# A minibinder on an AraC-type DNA-binding protein

The surface this binder covers combines exposed strand edges with a hydrophobic helical face bordered by charged side chains. It belongs to an AraC-type DNA-binding protein from Actinomycetes. The 63-residue binder pairs its three strands with the target's through backbone hydrogen bonds, and its two helices add side-chain packing.

Target sequence: MAQPLQSYATSTAGGPTGTDSPATVTLCGAYELDQARTHPLLEDLPELVHLPAHLGRHPALRATVDLLAAELERPRLGTDAVVPALLDTLLLHILRAWLDEQRSSVTTAGWAAALNDPVTLAALQAIHRDAARPWTVATLAAEAGLSRAPFARRFATRLGQPPLTYLTWWRMTTAARLLRESDAPLRAIAARVGYASEFAFATAFKRQHGTAPGRYRRGA

Starting binder: MRVRFVVRARDTEEAREFADEVERELADSDGLYFAIKRLPDGDLDFVAFQDLGDFREYFEAAS

Predicted structure:
């Protein structure tokens, strides 16, 4: 039962010295995940998330890492409150950076706004829970408790893209995971993400991922 | 409300000690374990694992 406490530790006995210029400084961390409160995208993260050396494309992630490193190197009054806040911020920026590497059009402002909007969040949860369901704007609106037109406007305003555009993006993201995690035939994966036609699936997949699904599975 | 850990790990041994500490503290909980390296050009290389064993092996292979 960890709900009243947050903790962290440091192993920096002397901090950086004259030996750190060619060597890498490694920060390591761990989050305990609670499935009841975990954002749906965390449940679908791959077993390995790799954001290679060009993280300069993610300046907020870099800034958060730099602030965290500075706090750990020179602890001071308030460090025990600052570090947990930076870790929460870091997790959100990791998620955003990963989404950007998947060629998502979701923006930081739209993502944060969607998390703070129960209507948009309900629709996102419905999509992530069952991407294969033949969702329409009307059925997603019903999940969110709105009629079609107000829902579509609110979703697009908060997330920066229309609901069915997001659904397609999520289906192709899910398909990529299934291709790497299983030997299922392409037709079966297409069906699991809501495509009756393997051809339509392959076309949409190539549009999003740049390669055909079969080639993607082989490690391309 | 979640137990969260962060340390500087300058080599594989420190990263392994971190993994041992996390295992003791998080025991039967699901986790997300990350490592960040600062490269010579000042850029960052980031990895995260959902399996603590894979996290340990990353440092053995990368060191």
């Amino acid at each position: 039962m960890a709900q009243p406490l947050q903790s962290y530790a440091t192993s920096t006995a002397g901090g950086p010295t004259g030996t750190d210029s060619p060597a890498t400084v490694t920060l390591c961390g761990a989050y305990e995940l609670d499935q009841a409160r975990t954002h749906p995208l965390l449940e679908d993260l791959p077993e390995l998330v790799h954001l290679p050396a060009h993280l300069g494309r993610h300046p907020a992630l870099r800034a958060t890492v730099d602030l965290l490193a500075a706090e750990l190197e020179r602890p001071r009054l308030g460090t025990d409150a600052v570090v947990p806040a930076l870790l929460d911020t870091l997790l959100l920026h990791i998620l955003r950076a990963w989404l950007d590497e998947q060629r998502s059009s979701v923006t930081t402002a739209g993502w944060a706004a969607a998390l703070n909007d129960p209507v948009t969040l309900a629709a996102l949860q419905a999509i992530h829970r069952d991407a294969a369901r033949p969702w329409t704007v009307a059925t997603l609106a019903a999940e969110a408790g709105l009629s079609r037109a107000p829902f579509a406007r609110r979703f697009a305003t908060r997330l920066g893209q229309p609901p069915l555009t997001y659904l397609t993006w999520w289906r192709m993201t899910t398909a990529a995971r299934l291709l790497r995690e299983s030997d299922a035939p392409l037709r079966a994966i297409a069906a699991r993400v809501g495509y009756a036609s393997e051809f339509a699936f392959a076309t949409a997949f190539k549009r999003q991922h740049g390669t055909a699904p079969g080639r993607y599975r082989r490690g391309a | 409300m979640r137990v969260r850990f962060v340390v500087r790990a300058r080599d594989t041994e420190e990263a392994r000690e971190f993994a041992d500490e996390v295992e003791r503290e998080l025991a039967d909980s699901d986790g997300l374990y990350f490592a960040i390296k600062r490269l010579p050009d000042g850029d960052l290389d980031f990895v995260a694992f959902q399996d603590l064993g894979d996290f340990r092996e990353y440092f053995e292979a990368a060191s």

All structures and binding effects here are computed estimates that experiments would have to confirm. Each variant is built on and compared with the working design, the best so far, which at first is the starting binder. Residues are the binder's unless marked as the target's.

## Strand 1 and its neighbors

For R to L at position 8 with D to R at position 43, predicted binding to the target is steady. On strand 1, R8 touches target L27 and forms a salt bridge with target E73. L8 trades that bridge for broader packing against target V25, L27, A69, L72 and E73. On strand 3, R43 loses the aspartate's bridge to target R62 and only grazes target A53 and H54. The edits may offset each other, or each may matter little. Neither is kept.

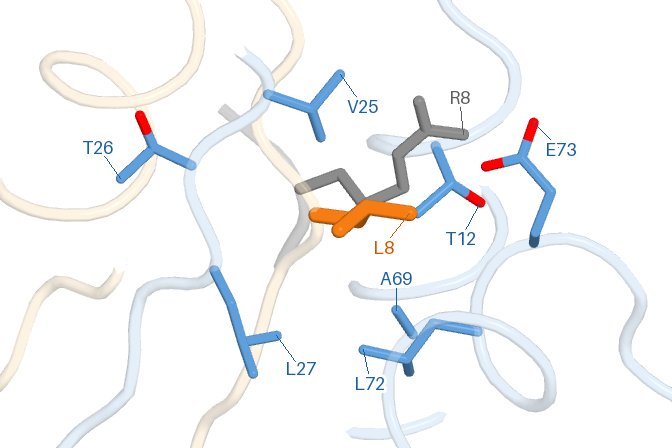
R to L at position 8 near target V25, L27, L72 and E73, with the old side chain gray, the new one orange and target residues blue. The close-ups each come from a single predicted structure, whose polar contacts are dashed; the text counts only contacts that most of the models share.

The variant with V to E at position 7 keeps its predicted affinity. Either residue hydrogen-bonds to target C28 through the backbone, which probably explains why a charge is tolerated here. The working design retains V7.

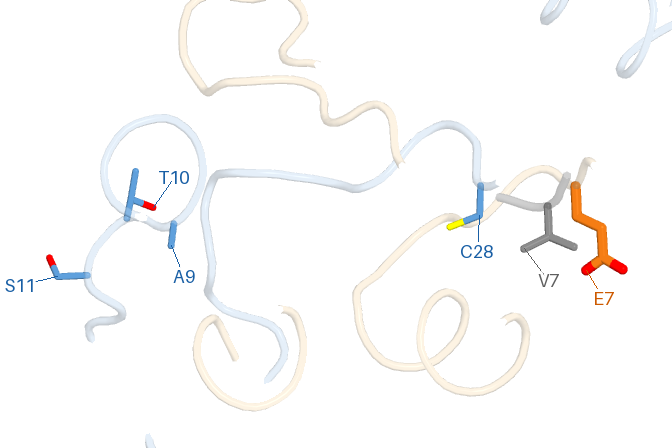
V to E at position 7, with target A9, T10, S11 and C28.

With V to F at position 3 and I to K at position 36, we'd expect binding to be far weaker than the working design's. Originally, V3 pairs with the backbone of target E32, while I36 on strand 2 pairs with target L27 and rests against target V65. The variant cannot be placed reliably on the target. Burying lysine's charge beside a valine is a plausible cost, but the bulky phenylalanine could also contribute. Both edits are dropped.

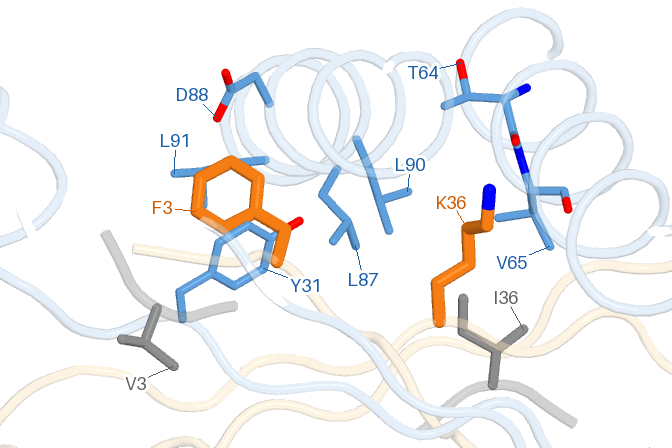
V to F at position 3 and I to K at position 36, overlaid on the earlier pose, with target Y31, V65, L87 and L90.

For R to Y at position 10, modelled binding holds level. In the loop after strand 1, R10 merely brushes target G15 and T24, whereas tyrosine lies against target A13 and V25. The bridge from R8 to target E73 and the contact of V6 with target L72 disappear, perhaps cancelling any gain. R10 stays.

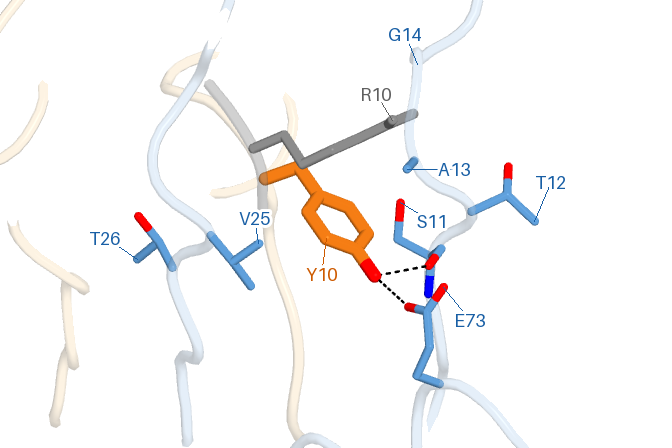
R to Y at position 10, with target A13, V25 and E73.

## The ends of strand 3

The variant with D to N at position 43 suffers a large loss of predicted affinity. D43 sits against target A53 and H54 and pairs its charge with target R62. Asparagine is similar in shape but neutral, and no dependable binding arrangement emerges. Losing the salt bridge cannot be the whole explanation, since arginine here is tolerated alongside L8. D43 stays.

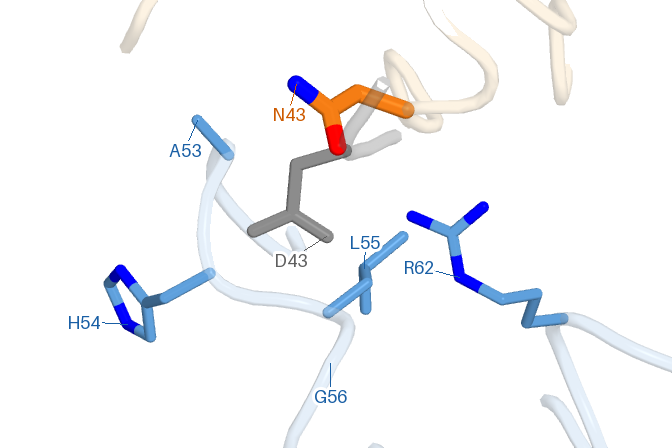
D to N at position 43, overlaid on the earlier pose, with target A53, H54 and R62.

For D to R at position 43 with Q to S at position 50, we'd expect much weaker binding than the working design's. The variant's placement is uncertain, so its contacts are unknown. Arginine could repel target R62, and serine may be too short to replace glutamine's hydrogen bonds to the backbone of target L45 and P46. The earlier tolerance of R43 casts suspicion on S50, but that variant also carries L8, so neither edit is isolated. Both are discarded.

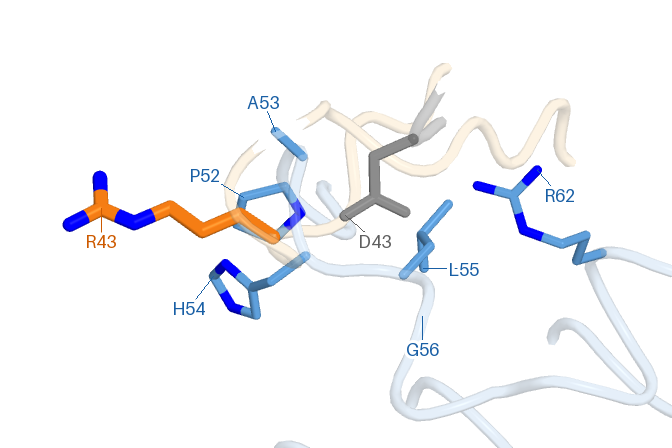
D to R at position 43, overlaid on the earlier pose, with target A53, H54, L55 and R62.

## Along the target strand from C28 to E32

For F to Y at position 5, computed binding is essentially unchanged. Both residues make the same backbone hydrogen bond to target A30, and the added hydroxyl finds no evident partner on the target. F5 remains.

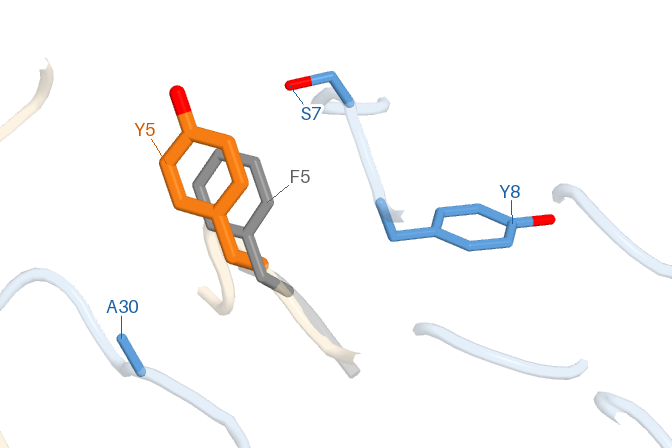
F to Y at position 5, with target S7, Y8 and A30.

The variant with V to R at position 3 and D to P at position 30 gains predicted affinity. R3 preserves the backbone bond to target E32 and adds packing and a salt bridge with that glutamate. In the loop before strand 2, P30 keeps the backbone bond to target L33 and now nestles against target L33 and Q35. Charge pairing and a stiffer, better-packed loop could each help, though their shares cannot be separated. Both edits enter the working design.

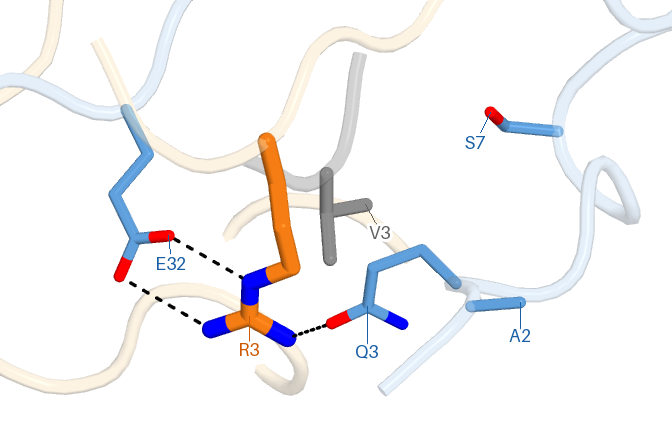
V to R at position 3, with target A2, Q3, S7 and E32.

With F to S at position 18 and E to S at position 21, we'd expect binding to fall far below the working design's. Both sit on helix 1. F18 covers target C28, G29 and A30, while S18 scarcely reaches target C28. E21 only skims target Q6 and S7, and S21 has no lasting contact. Removing the aromatic cover from these small residues is the likelier cause, although two serines may also destabilize the helix. Neither is kept.

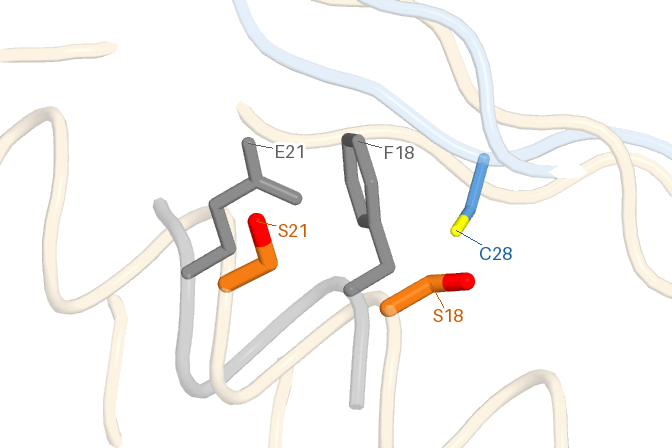
F to S at position 18 and E to S at position 21, with the old binder overlaid on the new pose and target C28 shown.

## The helical face and adjoining strands

For R to M at position 8, predicted binding is steady. Methionine gives up the salt bridge to target E73 and settles among target V25, L27, A69 and L72. Its flexible, nonpolar chain suits these neighbors but brings no clear advantage, so R8 stays.

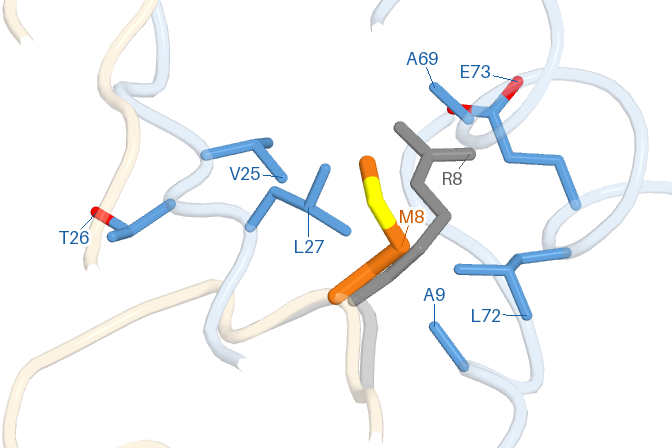
R to M at position 8, with target V25, L27, A69, L72 and E73.

The variant with R to L at position 4 and V to L at position 6 is predicted to lose affinity. R4 lies along target P84 and L87 and forms a salt bridge with target D88. L4 keeps the nonpolar contacts and adds target Y31, but cannot pair with the acid. L6 still meets target L72 and L87, exchanging target Y8 for L27. R2 also loses its backbone bond to target E32, suggesting that the start of strand 1 is disturbed. Both edits are dropped.

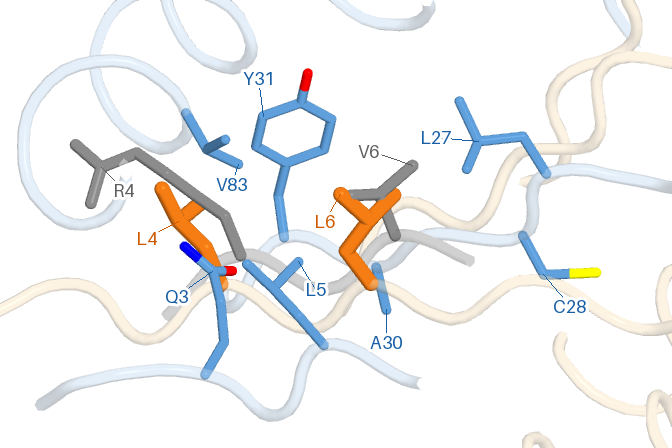
R to L at position 4 and V to L at position 6, with target L27, A30, Y31 and V83.

For A to L at position 48, we'd expect stronger binding than the working design's. On strand 3, alanine offers only a backbone bond to target V49. Leucine keeps it and also presses against that valine, while L32 gains contacts with target L33 and L91. The larger side chain probably fills spare hydrophobic space. L48 joins R3 and P30 in the working design.

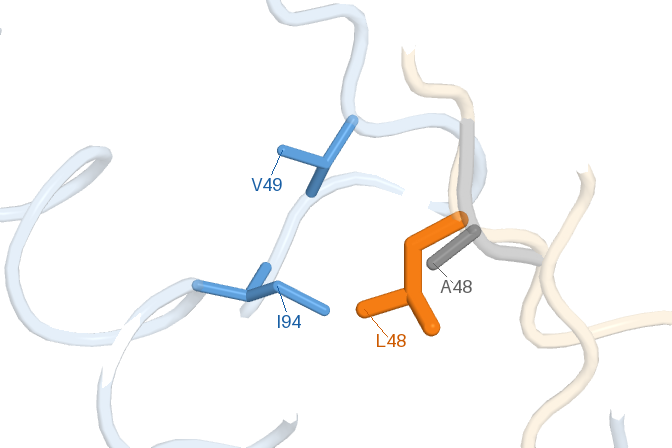
A to L at position 48, with target V49 and I94.

For R to F at position 4 with V to L at position 6, predicted binding is far lower. Phenylalanine meets target V83, P84 and L87 but forfeits the bridge to target D88. L6 gains target L27 and loses target L87, and the backbone bond from R2 to target E32 is again missing. Nonpolar packing may be a poor substitute for the charge pair, but both variants at position 4 include L6, so crowding by that leucine is also possible. R4 and V6 remain.

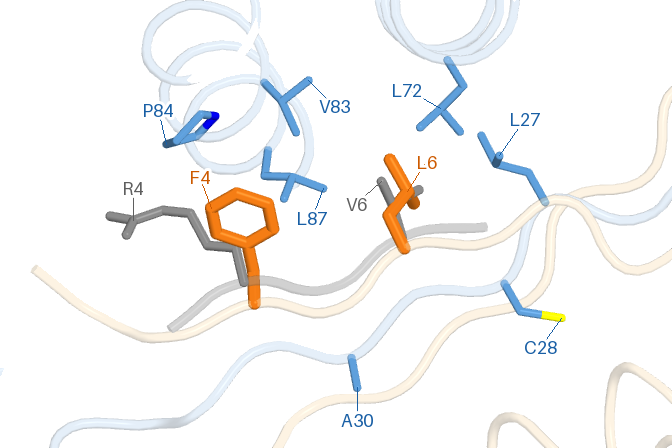
R to F at position 4 and V to L at position 6, with target L27, L72, V83, P84 and L87.

The variant with F to W at position 34 keeps its modelled affinity. From strand 2, F34 touches target L27, C28, G29, Y31, L87 and L90. Tryptophan retains all of these but target L87, along with the backbone bond to target G29. The site seems to accommodate the larger ring without rewarding it, and F34 stays.

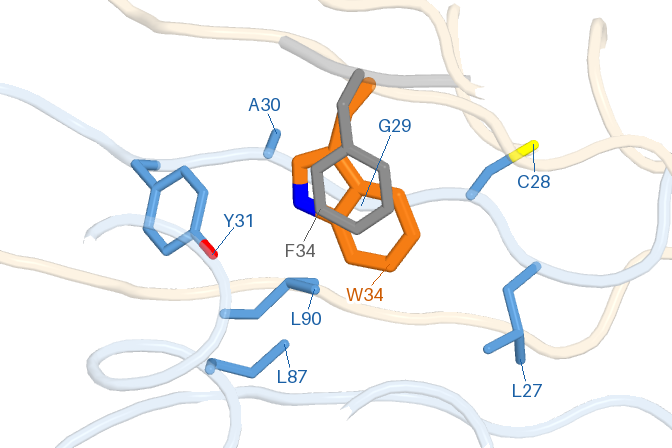
F to W at position 34, with target L27, G29, Y31, L87 and L90.

With R to A at position 8, we'd expect binding on par with the working design's. Alanine loses the bridge to target E73 and makes only glancing contact with target T26, L27 and L72. Taken with leucine and methionine, this suggests that the side chain here contributes little overall, however persuasive its contacts look. R8 is retained.

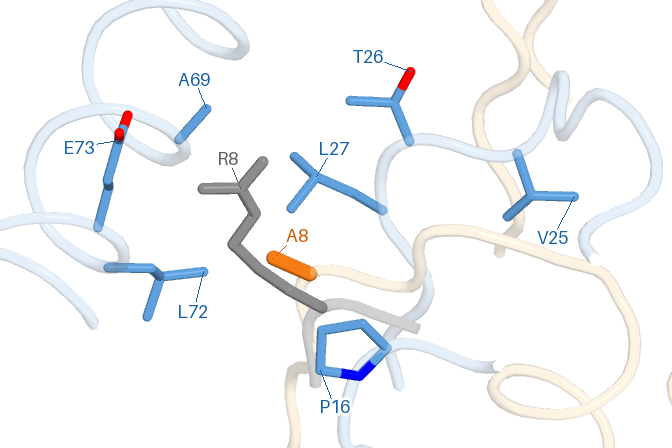
R to A at position 8, with target T26, L27, L72 and E73.

For F to T at position 46, predicted binding is higher. On strand 3, both residues pair with the backbone of target L51 and contact target L51 and I94, so the local contacts do not explain the gain. Threonine is smaller and favors strands, and it may let this one settle better: D43 now hydrogen-bonds to the backbone of target H54 and L55. T46 is carried forward.

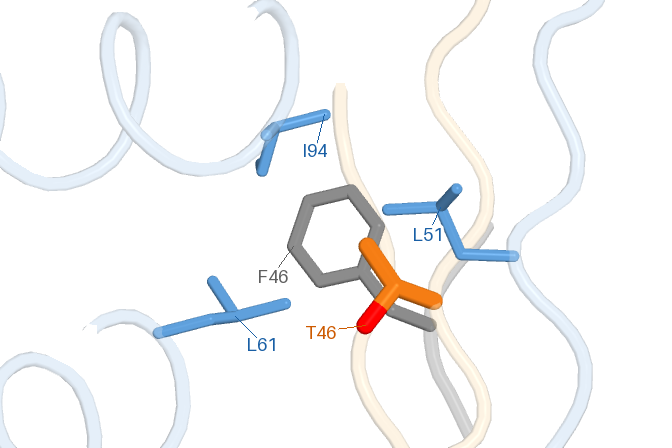
F to T at position 46, with target L51, L61 and I94.

## The whole interface

The best design combines V to R at position 3, D to P at position 30, F to T at position 46 and A to L at position 48. It is predicted to bind far better than the starting binder, with a confidently modelled interface.

Final binder: MRRRFVVRARDTEEAREFADEVERELADSPGLYFAIKRLPDGDLDTVLFQDLGDFREYFEAAS

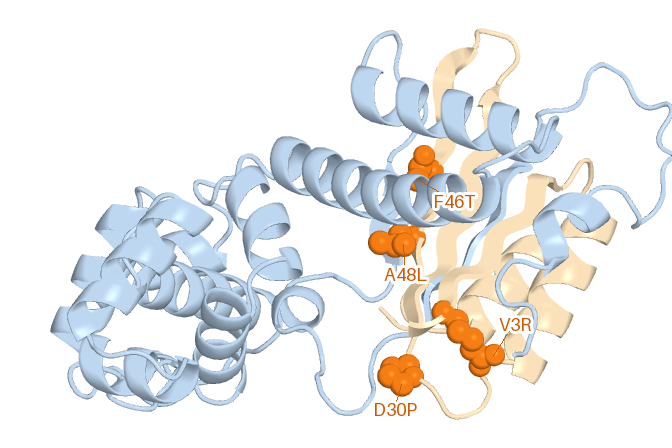
The final complex, with the target pale blue, the binder pale orange and side chains that differ from the start as orange spheres.

The predictions favor a binder that pairs all three strands with the target and backs them with nonpolar packing. In the models, that means aromatic rings at positions 18 and 34 and aliphatic side chains at 6, 36 and 48. Size depends on the site: leucine is preferred to alanine at 48, yet threonine to phenylalanine at 46.

Around this core, they favor R3 facing target E32 together with P30 in the loop, R4 facing target D88, D43 facing target R62, and Q50 within reach of the target backbone. Positions 5, 7, 8 and 10 accept the edits tried with little predicted effect.

The clearest single edit to avoid is asparagine at 43. The other warnings apply to pairs: F3 with K36, R43 with S50, serines at 18 and 21, and a hydrophobic residue at 4 with leucine at 6.